Target, the probable endolytic peptidoglycan transglycosylase RlpA from bacteria: MPQNQSAQQGASTKPEQPGTVLRGKASYYGDEFHGRKTANGEIYDRSKISAAHKTLPFGTIVRVRNLNNNKEIIVRINDRGPFVAGRVIDLSYAAARELDMLRDGVVDVEVTVLE

Starting nanobody, numbered sequentially along its chain: QVQLQESGGGLVQAGGSLRLSCAASGRTSSIYGMGWFRQAPGKEREFVATINLDDGSTYYTDSVKGRFTISRDNAKNTVYLQMNSLKPDDTAVYYCAAIDRRTTGSTNYSAYDYWGQGTQVTVSS

All structures and effects on binding here are computed rather than measured, and may be mistaken.

## Variant 1: position 104

In the nanobody's CDR3 loop, Thr104 hydrogen-bonds to target Glu32 through both side chain and backbone. What follows from changing threonine 104 to proline?

Prediction: Computed binding goes down sharply. Pro104 only grazes Glu32, and binder Thr103 loses its hydrogen bond to target Arg36. Proline's rigid backbone may suit this loop poorly.

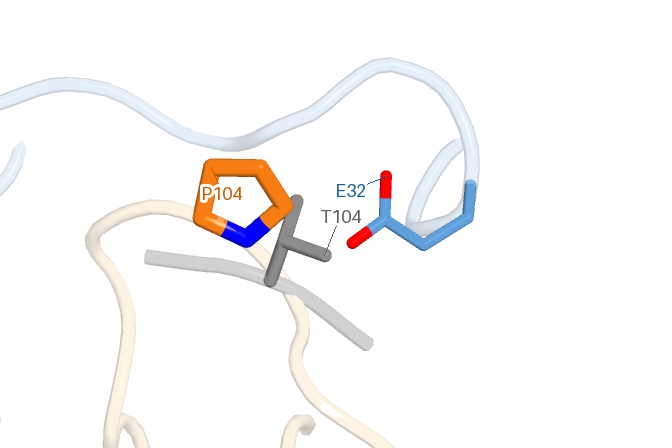
Threonine 104 to proline near Glu32, with the old side chain gray, the new one orange and the target blue. Only one of the repeated predictions is pictured each time, with dashes for its possible hydrogen bonds; only those that persist from model to model count as bonds in the text.

## Variant 2: position 104

What if the same partner of target Glu32 changes instead from threonine 104 to aspartate?

Prediction: This variant comes out ahead in the prediction and becomes the best design so far. It loses the same hydrogen bonds as the proline variant, so the contacts do not explain the gain.

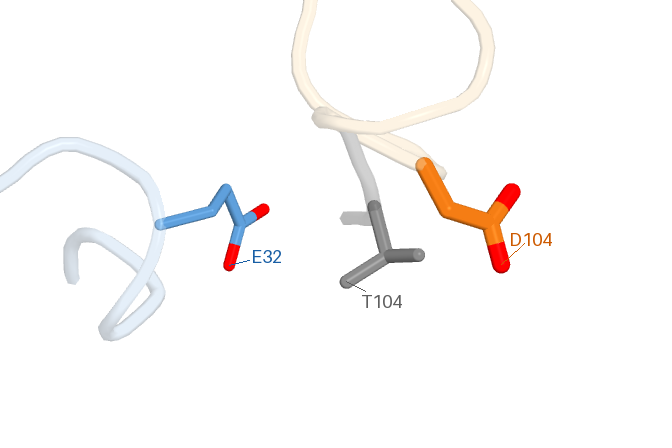
Threonine 104 to aspartate beside target Glu32.

## Variant 3: positions 59 and 109

Binder Tyr59, in CDR2, rests against target Lys54, Phe83, Val84 and Ala85, while binder Tyr109 contacts target Thr38, Ala39 and Arg80. What does changing tyrosine 59 to phenylalanine and tyrosine 109 to phenylalanine do?

Prediction: Computed binding drops steeply, and no reliable bound arrangement emerges. At least one of the two hydroxyls may matter, but the pair cannot show which.

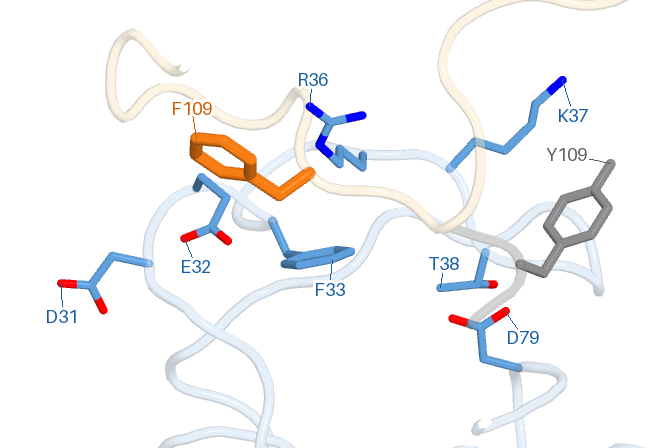
Tyrosine 109 to phenylalanine, overlaid on the earlier pose, with target Lys37, Thr38 and Asp79.

## Variant 4: positions 106 and 111

Binder Ser106 and Ala111 both touch target Phe33. How does the design fare on changing serine 106 to lysine and alanine 111 to glycine?

Prediction: It falls far behind in the prediction, with no dependable placement on the target. Lysine may crowd the site, or glycine may loosen the loop.

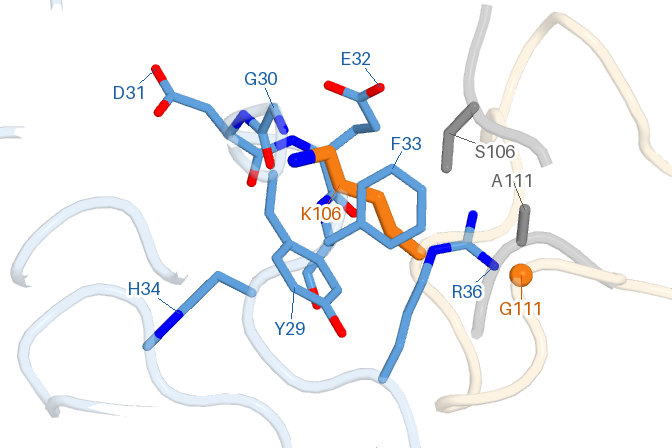
Serine 106 to lysine and alanine 111 to glycine, overlaid on the earlier pose near target Phe33.

## Variant 5: positions 110 and 113

Binder Ser110 touches target Phe33 and hydrogen-bonds with target Arg36, Lys37 and Asp79. Binder Asp113 forms a salt bridge with Arg36. What comes of changing serine 110 to aspartate and aspartate 113 to asparagine?

Prediction: The pair is expected to reduce affinity greatly, and the complex becomes uncertain. A new negative charge beside Asp79 is a plausible cause, though neither change is tested alone here.

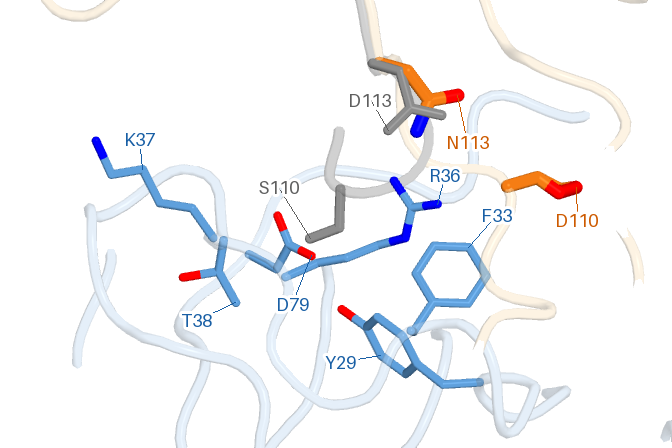
Serine 110 to aspartate and aspartate 113 to asparagine, overlaid on the earlier pose near target Arg36 and Asp79.

## Variant 6: positions 106 and 110

Binder Ser106 and Ser110 both contact target Phe33, and Ser110 also bonds to target Asp79 and the Lys37 backbone. What about changing serine 106 to asparagine and serine 110 to glycine?

Prediction: Computed binding goes far down, leaving no trustworthy structure. The cost could lie in extra bulk at 106, the missing hydroxyl at 110, or both.

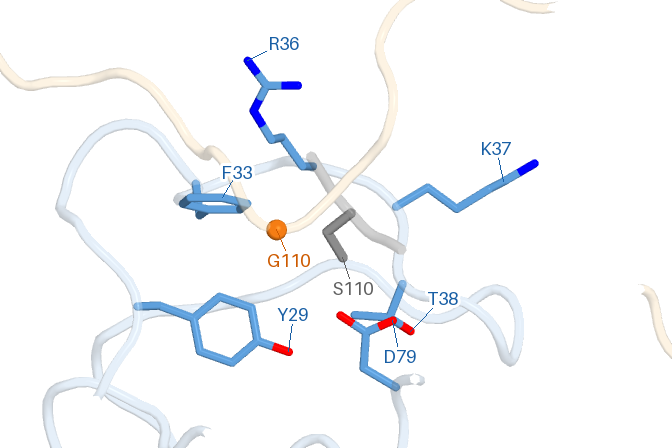
Serine 110 to glycine, overlaid on the earlier pose near target Phe33, Lys37 and Asp79.

## Variant 7: position 107

Binder Thr107 lies against target Phe83 and hydrogen-bonds to its backbone. What is the effect of changing threonine 107 to isoleucine?

Prediction: Computed binding goes up, and Ile107 joins Asp104 in the best design so far. Isoleucine contacts both Phe83 and Val84 of the target and makes a backbone-to-backbone hydrogen bond with Phe83. It keeps threonine's branched shape, and its larger nonpolar surface probably suits this hydrophobic patch.

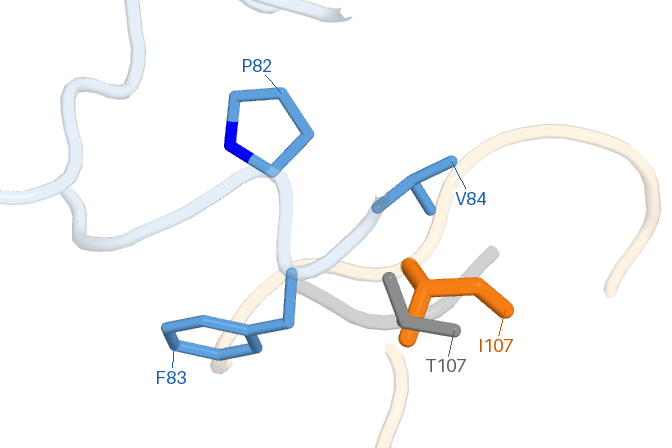
Threonine 107 to isoleucine beside target Pro82, Phe83 and Val84.

## Variant 8: position 106

In the best design so far, Ser106 hydrogen-bonds to target Asp90. What happens on changing serine 106 to tryptophan?

Prediction: A large loss of affinity is expected. Trp106 reaches target Tyr28, Tyr29, Gly30 and Phe33 and bonds to the Tyr28 backbone, but gives up Asp90. Despite the wider contact, the ring may be too bulky to fit comfortably.

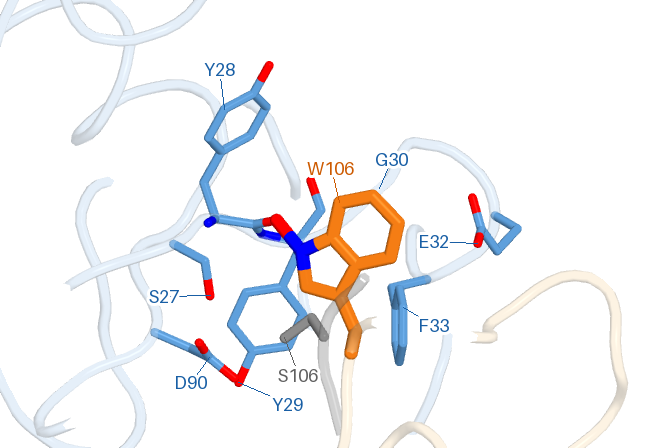
Serine 106 to tryptophan among target Tyr28, Tyr29, Phe33 and Asp90.

## Variant 9: positions 59 and 107

Binder Tyr59 and Ile107 both lean on target Phe83 and Val84. Where does changing tyrosine 59 to glycine and isoleucine 107 to leucine leave the design?

Prediction: It comes out far behind in the prediction, without a well-defined binding position. Removing the aromatic ring seems the likelier cause, although leucine's different branching could contribute.

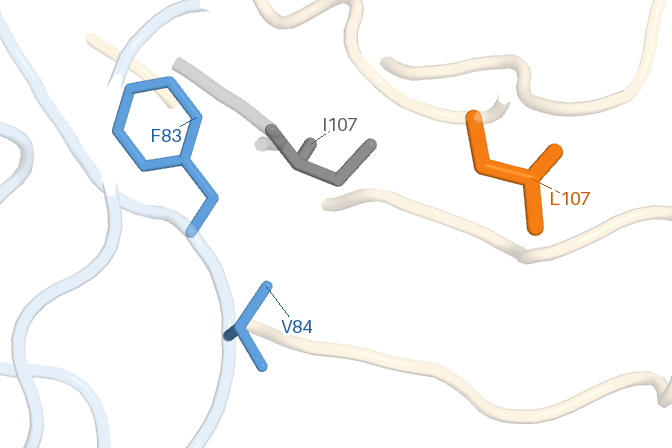
Isoleucine 107 to leucine, overlaid on the earlier pose near target Phe83 and Val84.

## Variant 10: positions 59 and 110

Binder Tyr59 covers the patch around target Phe83, while binder Ser110 engages target Phe33, Arg36, Lys37 and Asp79. What results from changing tyrosine 59 to phenylalanine and serine 110 to glycine?

Prediction: Computed binding goes down. Phe59 keeps tyrosine's contacts, whereas Gly110 retains only the backbone bond to Arg36, which suggests, without proving, that glycine is responsible. Elsewhere, binder Asn108 trades a bond to target Asp90 for contact with Phe33, and binder Asp104 nears the similarly charged target Glu32.

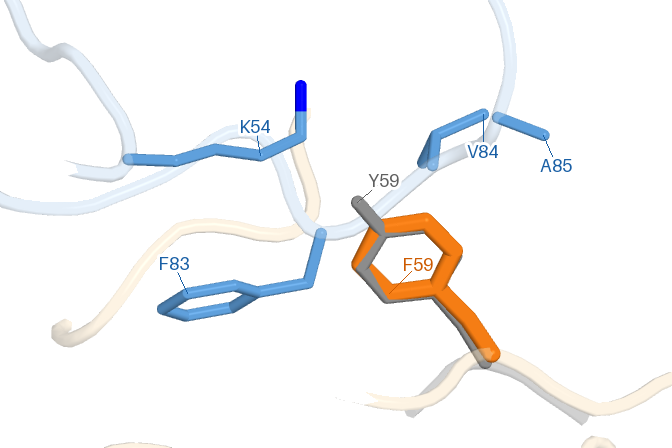
Tyrosine 59 to phenylalanine against target Lys54, Phe83, Val84 and Ala85.

## Variant 11: position 105

Binder Gly105 now has no consistent contact with the target. What does changing glycine 105 to histidine bring?

Prediction: The change is expected to reduce affinity severely, and the nanobody cannot be placed reliably. Direct contacts offer no explanation, but the loop may need glycine's small size or backbone freedom.

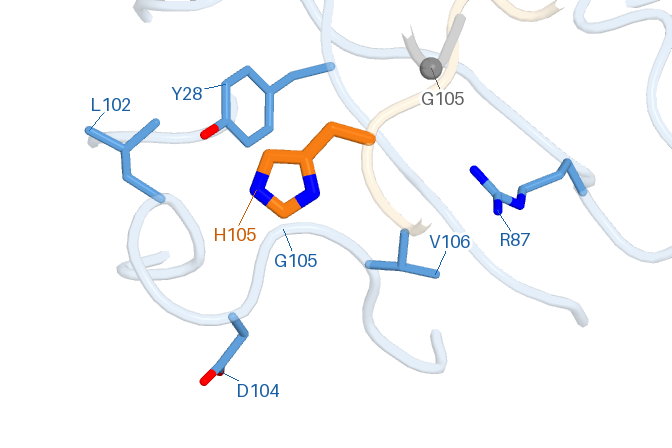
Glycine 105 to histidine, with target residues including Tyr28 and Arg87.

## Variant 12: position 110

The side chain of binder Ser110 bonds to target Asp79 and the Lys37 backbone. What does changing serine 110 to aspartate do by itself?

Prediction: Computed binding falls a long way, with no credible complex. Aspartate cannot donate hydrogen bonds as a hydroxyl does and probably repels Asp79. This change alone could account for variant 5.

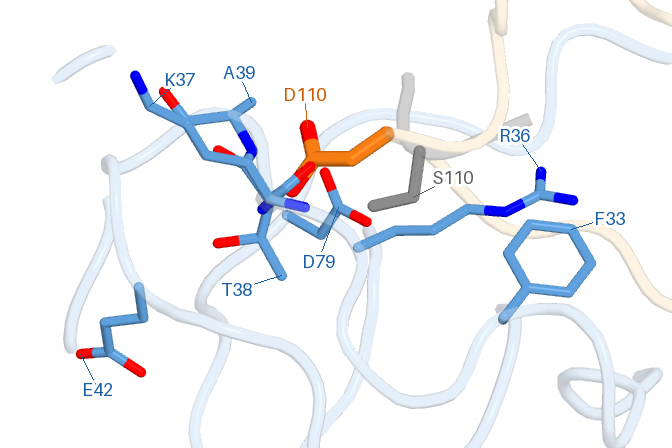
Serine 110 to aspartate, overlaid on the earlier pose near target Lys37, Glu42 and Asp79.

## Variant 13: positions 104 and 113

Binder Asp104 now bonds to target Glu32 through its own backbone, and binder Asp113 pairs with target Arg36. What follows from changing aspartate 104 to threonine and aspartate 113 to glycine?

Prediction: Together they are expected to enhance affinity, and both enter the best design so far. The restored Thr104 only brushes target Gly30 and Phe33, and Gly113 loses the salt bridge. However, binder Ala111 gains a backbone hydrogen bond to Arg36, and binder Ser106 bonds to the backbone of target Tyr28. Glycine may let the loop settle better, though the two changes cannot be separated.

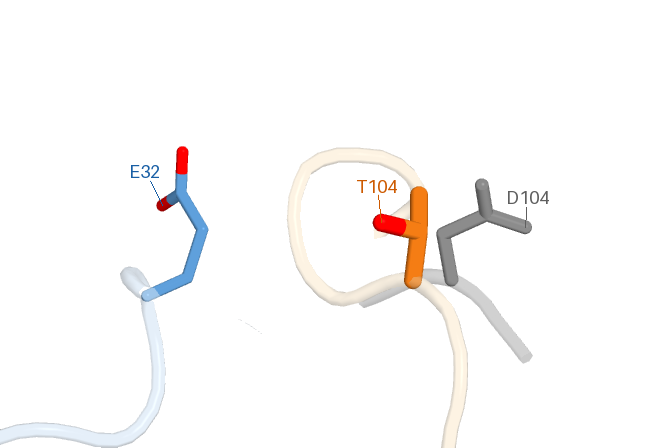
Aspartate 104 to threonine near target Glu32.

## Variant 14: position 110

Binder Ser110 still touches target Phe33 and bonds with Arg36, Lys37 and Asp79. How does changing serine 110 to threonine compare?

Prediction: Computed binding is essentially unchanged, so serine stays. Thr110 keeps these interactions and also rests against Arg36, while binder Ser106 loses contact with Phe33. The shared hydroxyl appears to be what counts.

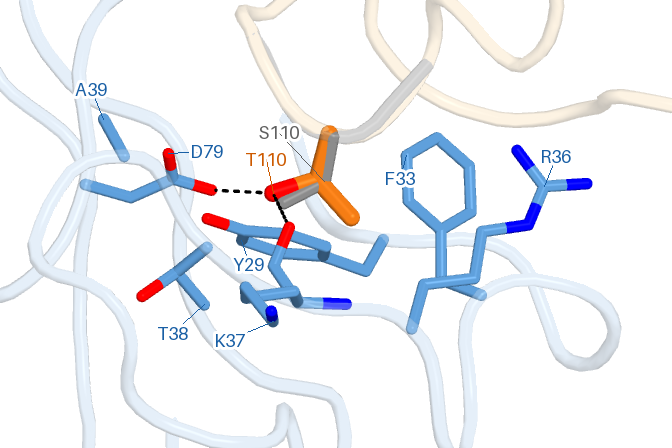
Serine 110 to threonine among target Phe33, Arg36, Lys37 and Asp79.

## Variant 15: position 103

Binder Thr103 sits against target Phe33 and hydrogen-bonds to target Arg36. What is expected from changing threonine 103 to aspartate?

Prediction: The variant lands far behind in the prediction. Asp103 keeps the Phe33 contact and forms a salt bridge with Arg36, but lies close to target Glu32, and binder Ala111 loses its bond to Arg36. Repulsion from Glu32 and the lost bond probably outweigh the new bridge.

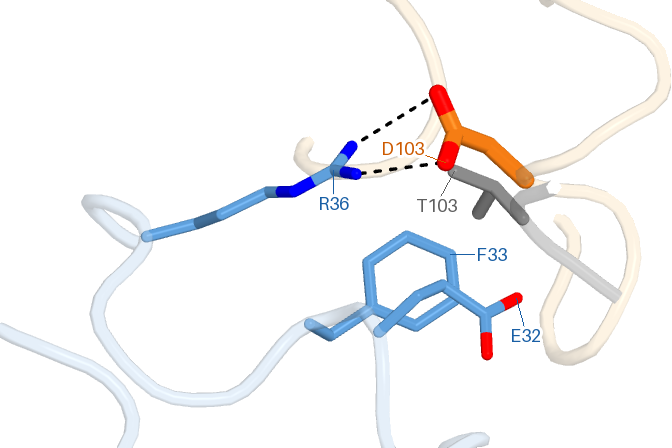
Threonine 103 to aspartate beside target Glu32, Phe33 and Arg36.

## Variant 16: position 109

Binder Tyr109 lies across target Thr38, Ala39 and Arg80, sharing a backbone hydrogen bond with Arg80. What happens on changing tyrosine 109 to isoleucine?

Prediction: Computed binding goes down heavily. Ile109 keeps only the Ala39 contact and the backbone bond, and the nanobody shifts. Binder Ser106, Asn108 and Ala111 lose interactions with target Phe33, Asp90 and Arg36, respectively. Tyrosine's broad ring likely holds the loop in position.

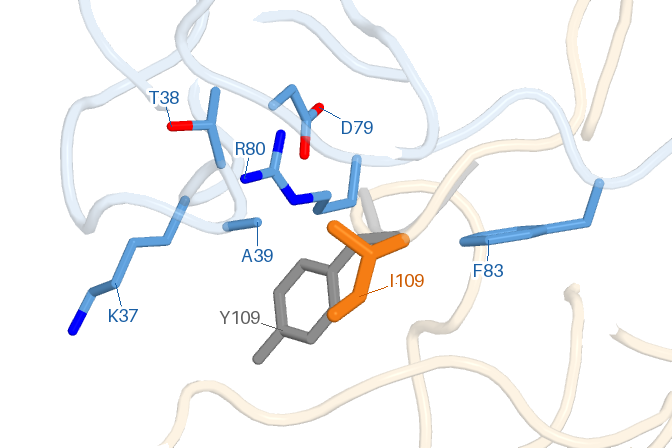
Tyrosine 109 to isoleucine near target Thr38, Ala39 and Arg80.

## The resulting design

The best design overall is variant 13: QVQLQESGGGLVQAGGSLRLSCAASGRTSSIYGMGWFRQAPGKEREFVATINLDDGSTYYTDSVKGRFTISRDNAKNTVYLQMNSLKPDDTAVYYCAAIDRRTTGSINYSAYGYWGQGTQVTVSS

It comes out far ahead of the start in the prediction, with a confidently modelled interface. Since position 104 returns to threonine, its net changes are threonine 107 to isoleucine and aspartate 113 to glycine.

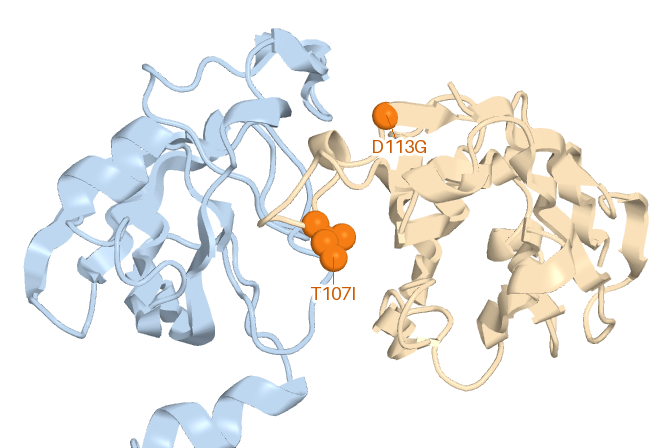
The final complex, with the target pale blue, the binder pale orange and side chains that differ from the start as orange spheres.

## What RlpA wants from a binder

The predictions favor hydrophobic cover for target Phe83 and Val84, supplied by binder Ile107 and Tyr59. Binder Phe37, Phe47 and Tyr112 also meet Phe83, and binder Glu44 pairs with target Arg80, though these positions are untested.

Along CDR3, they favor tyrosine at 109, a small hydroxyl side chain at 110 facing target Asp79, and compact, uncharged residues at 103, 105 and 106. Hydrogen bonds to target Arg36 appear sufficient without a salt bridge from 113.

They disfavor aspartate at binder positions 103 and 110, near the target's own acidic residues, as well as proline at 104, bulk at 105 or 106, and loss of the ring at 109.